# Side-chain replacements in a minibinder against a bacterial ADP-ribosyltransferase family protein

The target was a bacterial HYD1 signature containing ADP-ribosyltransferase family protein.

Target sequence: MAGFEPSVSLGTAPKGTTLYHYTNQKGLNGILESKEIWPSLKANNPKDARFGDGHYLSDIKPGTKSPKELALSFVRVPNQHKFTHFVEIDVSGLEIHQGVNRKDVFIIFGNQNLDISNRIVSSGKVECG

Starting binder sequence: QLSPEEYDQKLEEIGFEEASPEEIMRFYKLYLQELLNELNRLGGSSSPTAIALQYDAWAVEDFLEEMEAAAEEKEHHH

Predicted structure:
Amino acid sequence: MAGFEPSVSLGTAPKGTTLYHYTNQKGLNGILESKEIWPSLKANNPKDARFGDGHYLSDIKPGTKSPKELALSFVRVPNQHKFTHFVEIDVSGLEIHQGVNRKDVFIIFGNQNLDISNRIVSSGKVECG
Amino acid sequence: QLSPEEYDQKLEEIGFEEASPEEIMRFYKLYLQELLNELNRLGGSSSPTAIALQYDAWAVEDFLEEMEAAAEEKEHHH
């Protein structure tokens, strides 16, 4: 039986709280078309749901780390092609959890798509420098 | 002695930007061996530390599989 890494509830996100979803170009295109984020699900790929089923976000601001540095921060391997784009999401009113040993990882638990049609603050390509 | 932070430091020491794909694969094969050794020392996957190491090991295995597939692709297109 595989467990989940520990996380701690931060409660309901205050008004004005934004977090970033990092993805590739195909993922960004899909998100902007649907206005939804798909959750990472243990049933689909347990490796992607290390804290549990849900939406994985970060407080790392785009431009402060390269795609390679983001990959090393998030997955400890240089899978830089997976972290080339971002969506900044207003998470006000959502229940936010934070990784105990991964302070730059935030999770909104759930097994359904998250509607972000009224939550998109910005999006684009990760440009380090 | 295999914290993720220590491996990040070792990656910087070997000049990750200058390392060949083969050197990167060799580094991560050694890292995987050390992750598995530590998992065995911890006696299972029930502790938070063991759970995190198991996820790290899966990520490294997946990365190595991708690297090997890319190397085979280049060999077939010689």

All structures and effects described here were computed, and none was measured.

## A59->E

There was reason to expect that A59->E, in binder helix 3, strengthened binding. Alanine had only grazed target V75 and V77, whereas glutamate lay against target K47 and V75 and formed a salt bridge with K47. The longer reach probably outweighed any repulsion from nearby target D48. This mutant became the current lead.

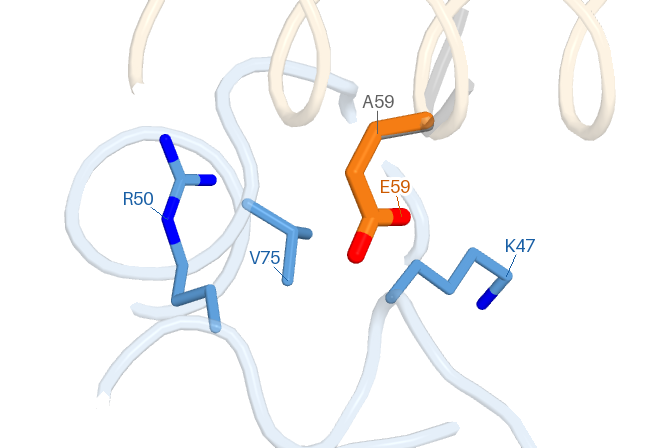
A59->E, with the old side chain in gray, the new one in orange, and target K47, R50 and V75 in blue. Dashes in these pictures mark polar contacts in a single prediction; the text follows the consensus of the predictions, so the two can differ.

## E12->F

The prediction for E12->F, in helix 1, was essentially unaltered binding. Glutamate had made no consistent target contact, while phenylalanine rested on target L72. That hydrophobic contact was apparently insufficient here, and the replacement was not adopted.

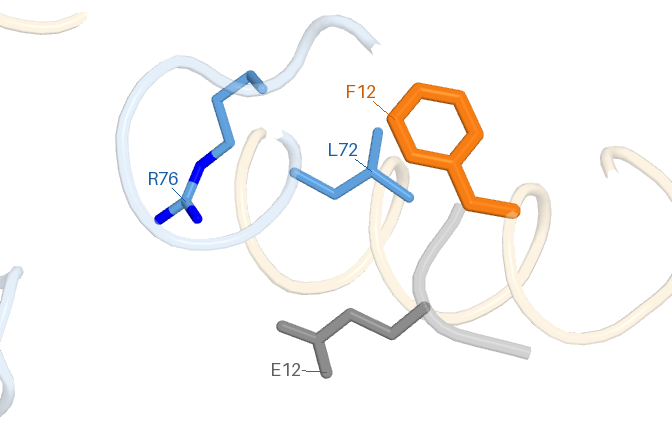
E12->F near target L72 and R76, with the old binder superimposed on the new pose.

## F16->Y

The F16->Y mutant was expected to bind about as tightly as the current lead. At this binder loop position, tyrosine turned a marginal contact with target K68 into a firmer one but found no new partner. The current lead was unchanged.

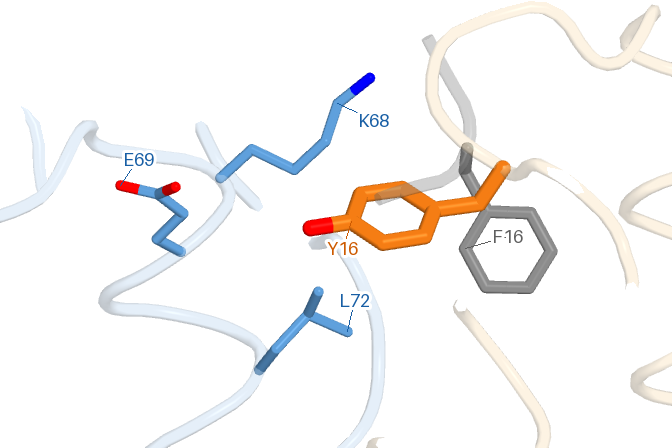
F16->Y beside target K68, E69 and L72.

## D8->R

Modelling suggested that D8->R, in helix 1, made binding stronger. Aspartate had formed a salt bridge with target R76. Arginine still lay against R76 but brought two positive charges together, and binder E17 lost its salt bridge to target K68. Arginines can stack through their flat guanidinium groups, but the contacts alone did not explain the gain. R8 was carried forward.

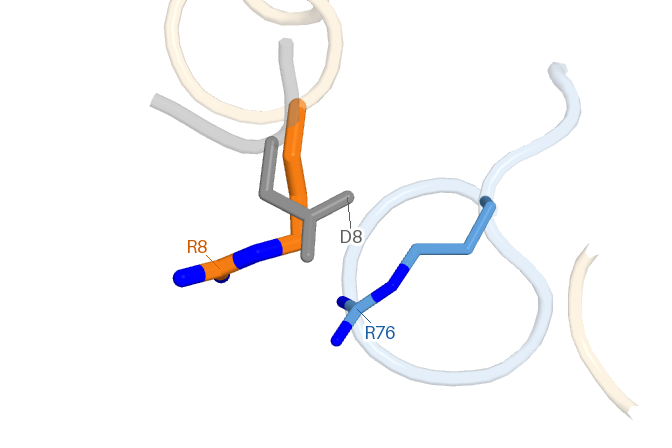
D8->R beside target R76.

## A52->D

For A52->D, in helix 3, the model returned impaired binding. Alanine had touched target E5 and made a backbone hydrogen bond to target R50. Aspartate exchanged that bond for salt bridges with target R50 and R102, while placing its negative charge beside E5. Binder E17 regained its bridge to target K68, but binder L11 lost contact with target R76. Repulsion and the missing hydrogen bond may have outweighed the new bridges, and A52 was retained.

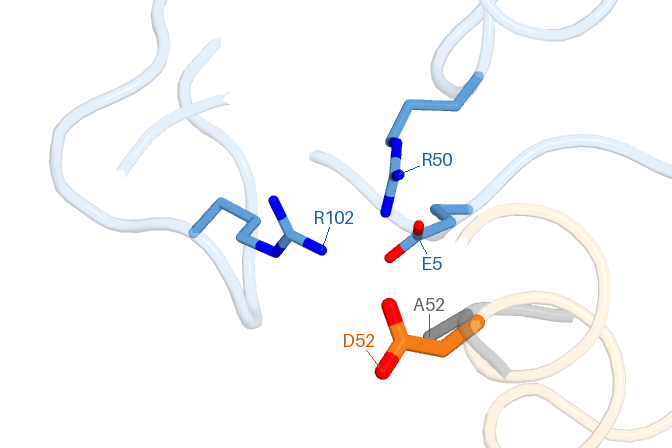
A52->D among target E5, R50 and R102.

## E59->M

One would have expected the E59->M mutant to bind about as tightly as the current lead. Methionine gave up the salt bridge to target K47 but stayed against target K47 and V75, and binder L11 gained contact with target L72. Filling this space seemed to matter more than charge. E59 was kept.

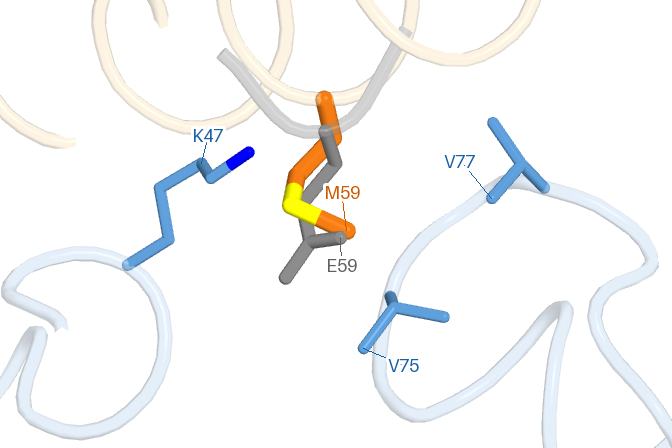
E59->M near target K47, V75 and V77.

## E59->Q

There was reason to expect that E59->Q left binding neither stronger nor weaker. Glutamine, similar to glutamate in size but neutral, preserved the contacts with target K47 and V75. Losing the attraction to K47 may have been offset by relief of the repulsion from target D48. E59 again remained.

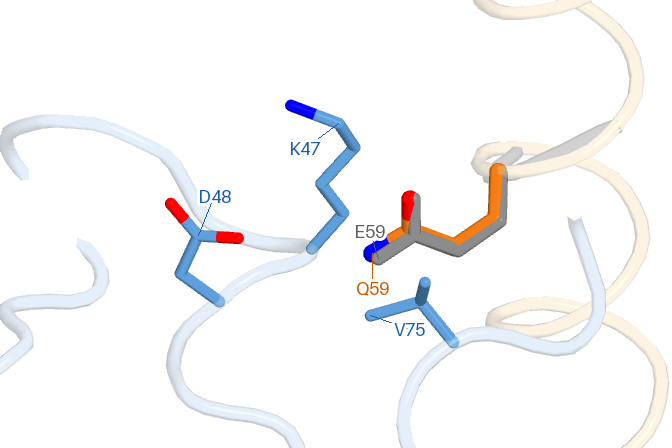
E59->Q near target K47, D48 and V75.

## D62->L

Model output for D62->L, in helix 3, indicated little change in binding. Leucine maintained aspartate's contact with target K47 without its salt bridge, which was perhaps dispensable because binder E59 already paired with that lysine. The current lead kept D62.

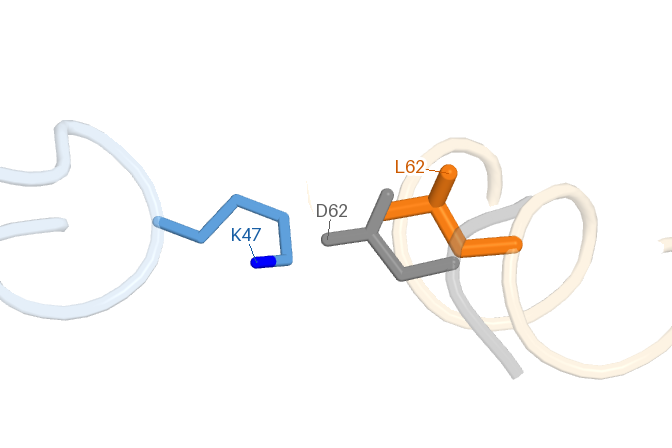
D62->L beside target K47.

## E12->F/F16->Y

The E12->F/F16->Y mutant was predicted to bind more tightly than the current lead, in which neither position touched the target consistently. Binder F12 settled on target L72, binder Y16 met target K68, L72 and P78, and binder E17 recovered its salt bridge to K68.

The two rings plausibly formed a shared hydrophobic surface around L72. However, each replacement had been neutral alone in a binder that still carried D8, so cooperation between them could not be separated from an influence of R8. Both were carried forward.

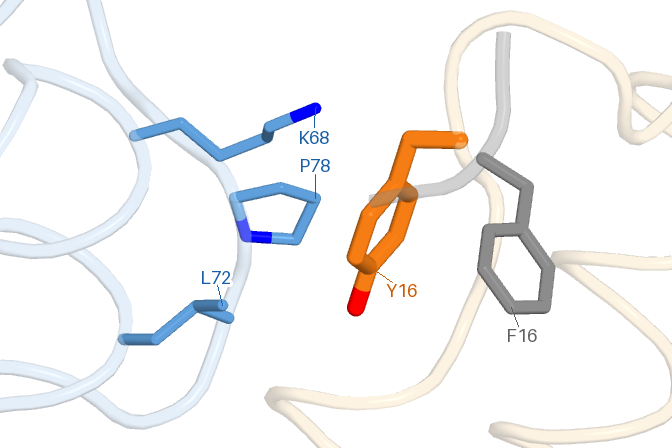
F16->Y in the double mutant, with target K68, L72 and P78.

## Y28->F

Modelling suggested that Y28->F, in helix 2, weakened binding. The ring still sat against target V77 and P78, but removing the hydroxyl eliminated a hydrogen bond to the backbone of target R76. Binder D56 also ceased to rest against R76. The hydroxyl probably helped anchor this target loop, and Y28 was retained.

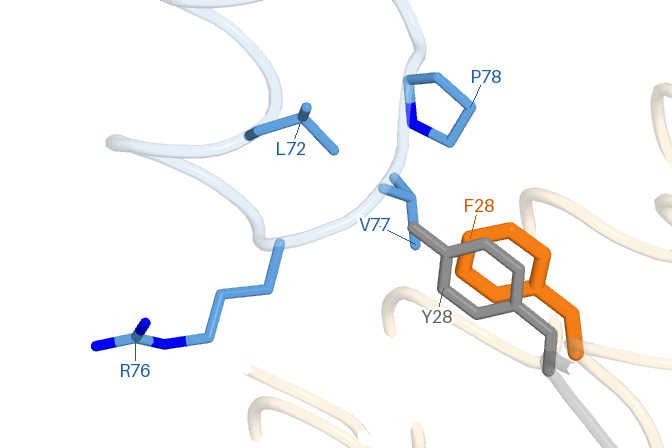
Y28->F with target L72, R76, V77 and P78.

## R8->E

The computed result for R8->E was impaired binding. Despite its complementary charge, glutamate only brushed target S73 and R76, whereas arginine had lain against R76. Binder D56 lost its contact and salt bridge with R76, and binder Y16 lost contact with target L72. These indirect losses may have accounted for the decline. R8 stayed.

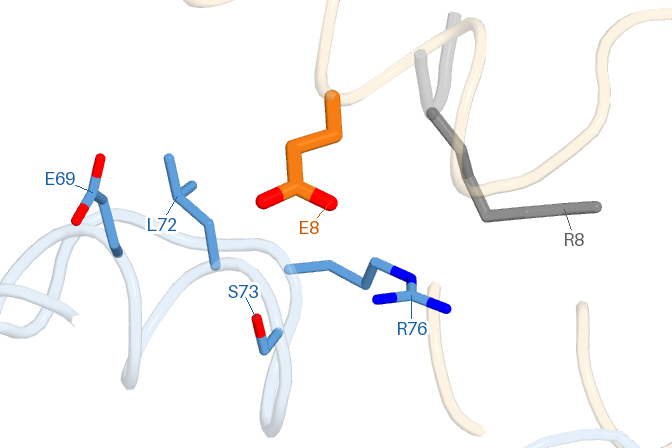
R8->E with target E69, L72, S73 and R76.

## E59->G

One would have expected the E59->G mutant to bind far more weakly than the current lead. Glycine gave up the contacts with target K47 and V75 and scarcely reached target V77. Binder L11 and D56 also disengaged from target R76, although binder E17 and D62 gained contacts with target lysines. Together with the alanine, methionine and glutamine results, this suggested a need for a long side chain, and glycine may also have destabilized helix 3. The replacement was discarded.

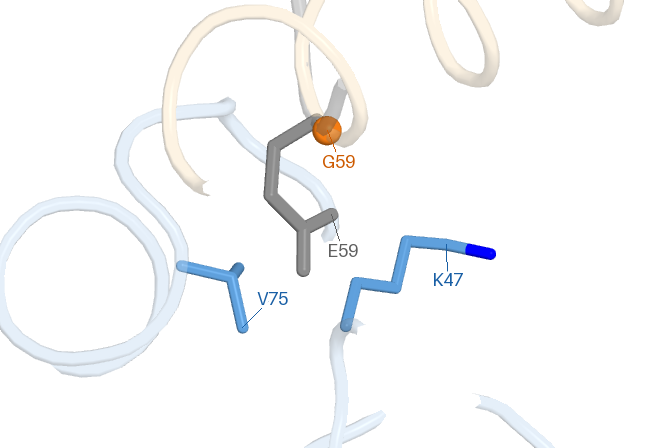
E59->G near target K47 and V75.

## I51->R

There was reason to expect that I51->R, in helix 3, strengthened binding. Isoleucine had lain along target G3, F4 and E5. Arginine kept the G3 contact and donated a hydrogen bond to the F4 backbone, while binder D62 gained contact with target K47. The new bond may have secured the target's N-terminal loop better than nonpolar contact alone. This mutant became the current lead.

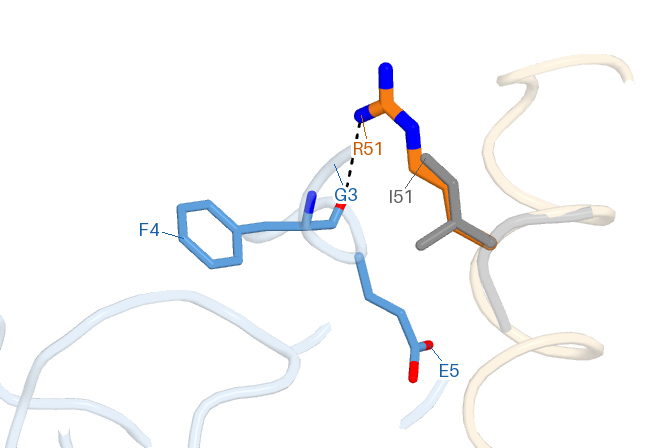
I51->R alongside target G3, F4 and E5.

## R8->E in the R51 background

Model output for R8->E, now in a binder carrying R51, indicated severely impaired binding. This time glutamate did form a salt bridge with target R76, replacing the arginine pairing. However, binder D56 again lost its contact and bridge with R76, and binder E17 lost its bridge to target K68. An acid at position 8 may have disturbed the arrangement around R76 whether or not it paired with it. R8 was retained.

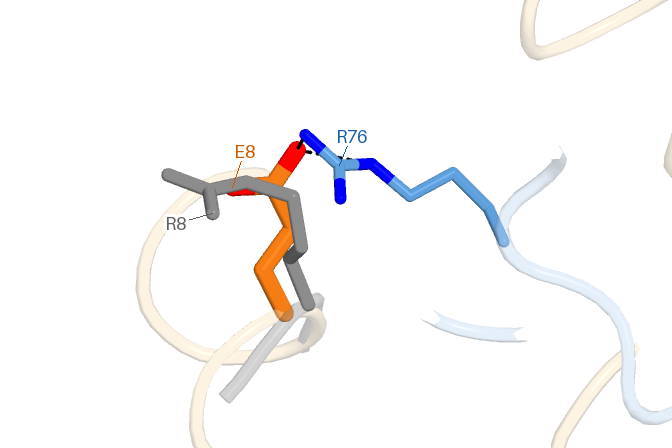
R8->E beside target R76.

## A52->D in the R51 background

The A52->D mutant was expected to bind more weakly than the current lead. As before, aspartate bridged to target R50 and R102, sat close to the like charge of target E5, and lacked alanine's backbone hydrogen bond to R50. An added contact between binder R51 and target E5 apparently did not compensate, and A52 stayed.

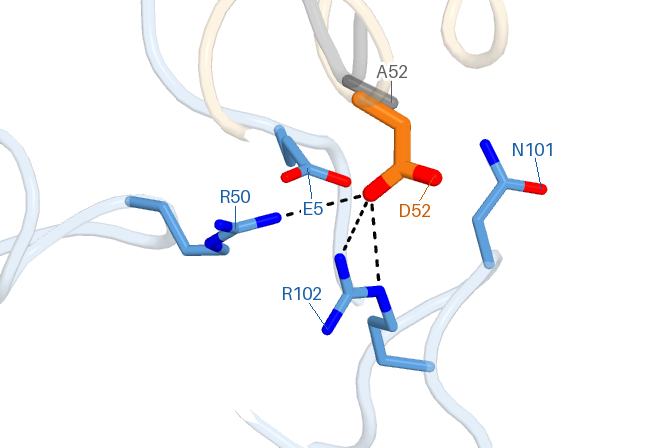
A52->D among target E5, R50, N101 and R102.

## L36->H/A52->D

Modelling suggested that L36->H/A52->D made binding weaker. Binder position 36, in helix 2, had no consistent target contact as either leucine or histidine. Aspartate at position 52 repeated its earlier interactions, and binder W58 lost contact with target M1 and P46. A52->D alone had been unfavorable, so it was the likelier cause, with no sign of rescue by histidine. Neither replacement was adopted.

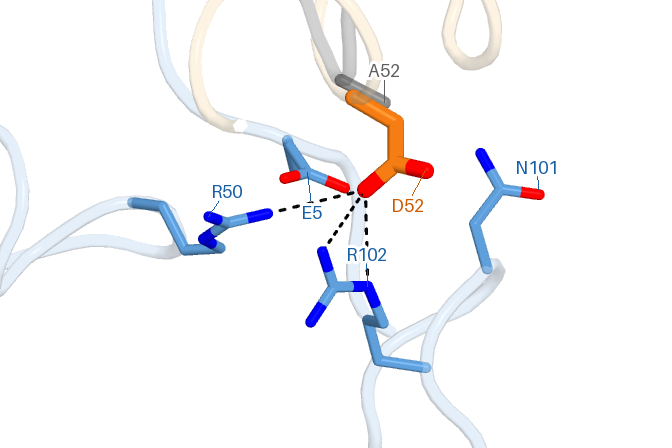
A52->D in the double mutant, with target E5, R50, N101 and R102.

## Final design and predicted preferences of the target

The best design combined D8->R/E12->F/F16->Y/I51->R/A59->E. It was predicted to bind far better than the starting binder, and its interface was modelled with confidence.

Final binder sequence: QLSPEEYRQKLFEIGYEEASPEEIMRFYKLYLQELLNELNRLGGSSSPTARALQYDAWEVEDFLEEMEAAAEEKEHHH

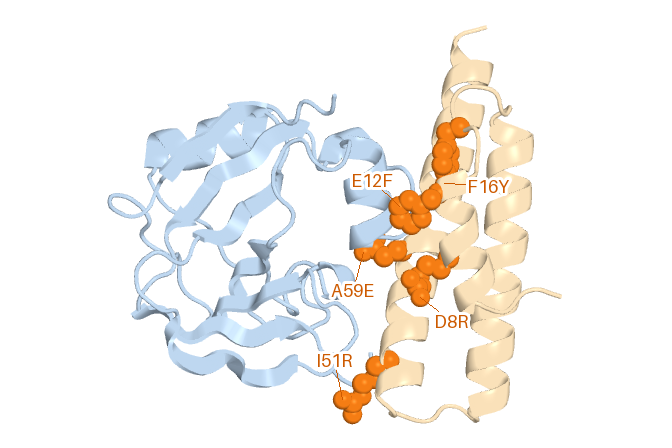
The final complex, with the target in pale blue, the binder in pale orange, and side chains that differ from the start as orange spheres.

On helix 3, the predictions favored a long side chain at binder position 59 against target K47 and V75, with glutamate, glutamine and methionine serving about equally. They preferred arginine to isoleucine at position 51, where it reached the target backbone, and alanine to aspartate at position 52, beside target E5. The charge at position 62 was dispensable.

Elsewhere, they favored the binder's aromatic pair F12 and Y16 around target L72, tyrosine at position 28 for its hydrogen bond to the backbone of target R76, and arginine at position 8 against that same residue. Binder Y55, W58 and F63 supplied further aromatic contacts, and binder D56 bridged target R50, R76 and R102, although these positions were never varied.

The predictions disfavored acids at binder positions 8 and 52, alanine and especially glycine at 59, and loss of the hydroxyl at 28. An added salt bridge was by itself a poor guide to predicted binding, which appeared to depend more on close packing and hydrogen bonds involving the backbone.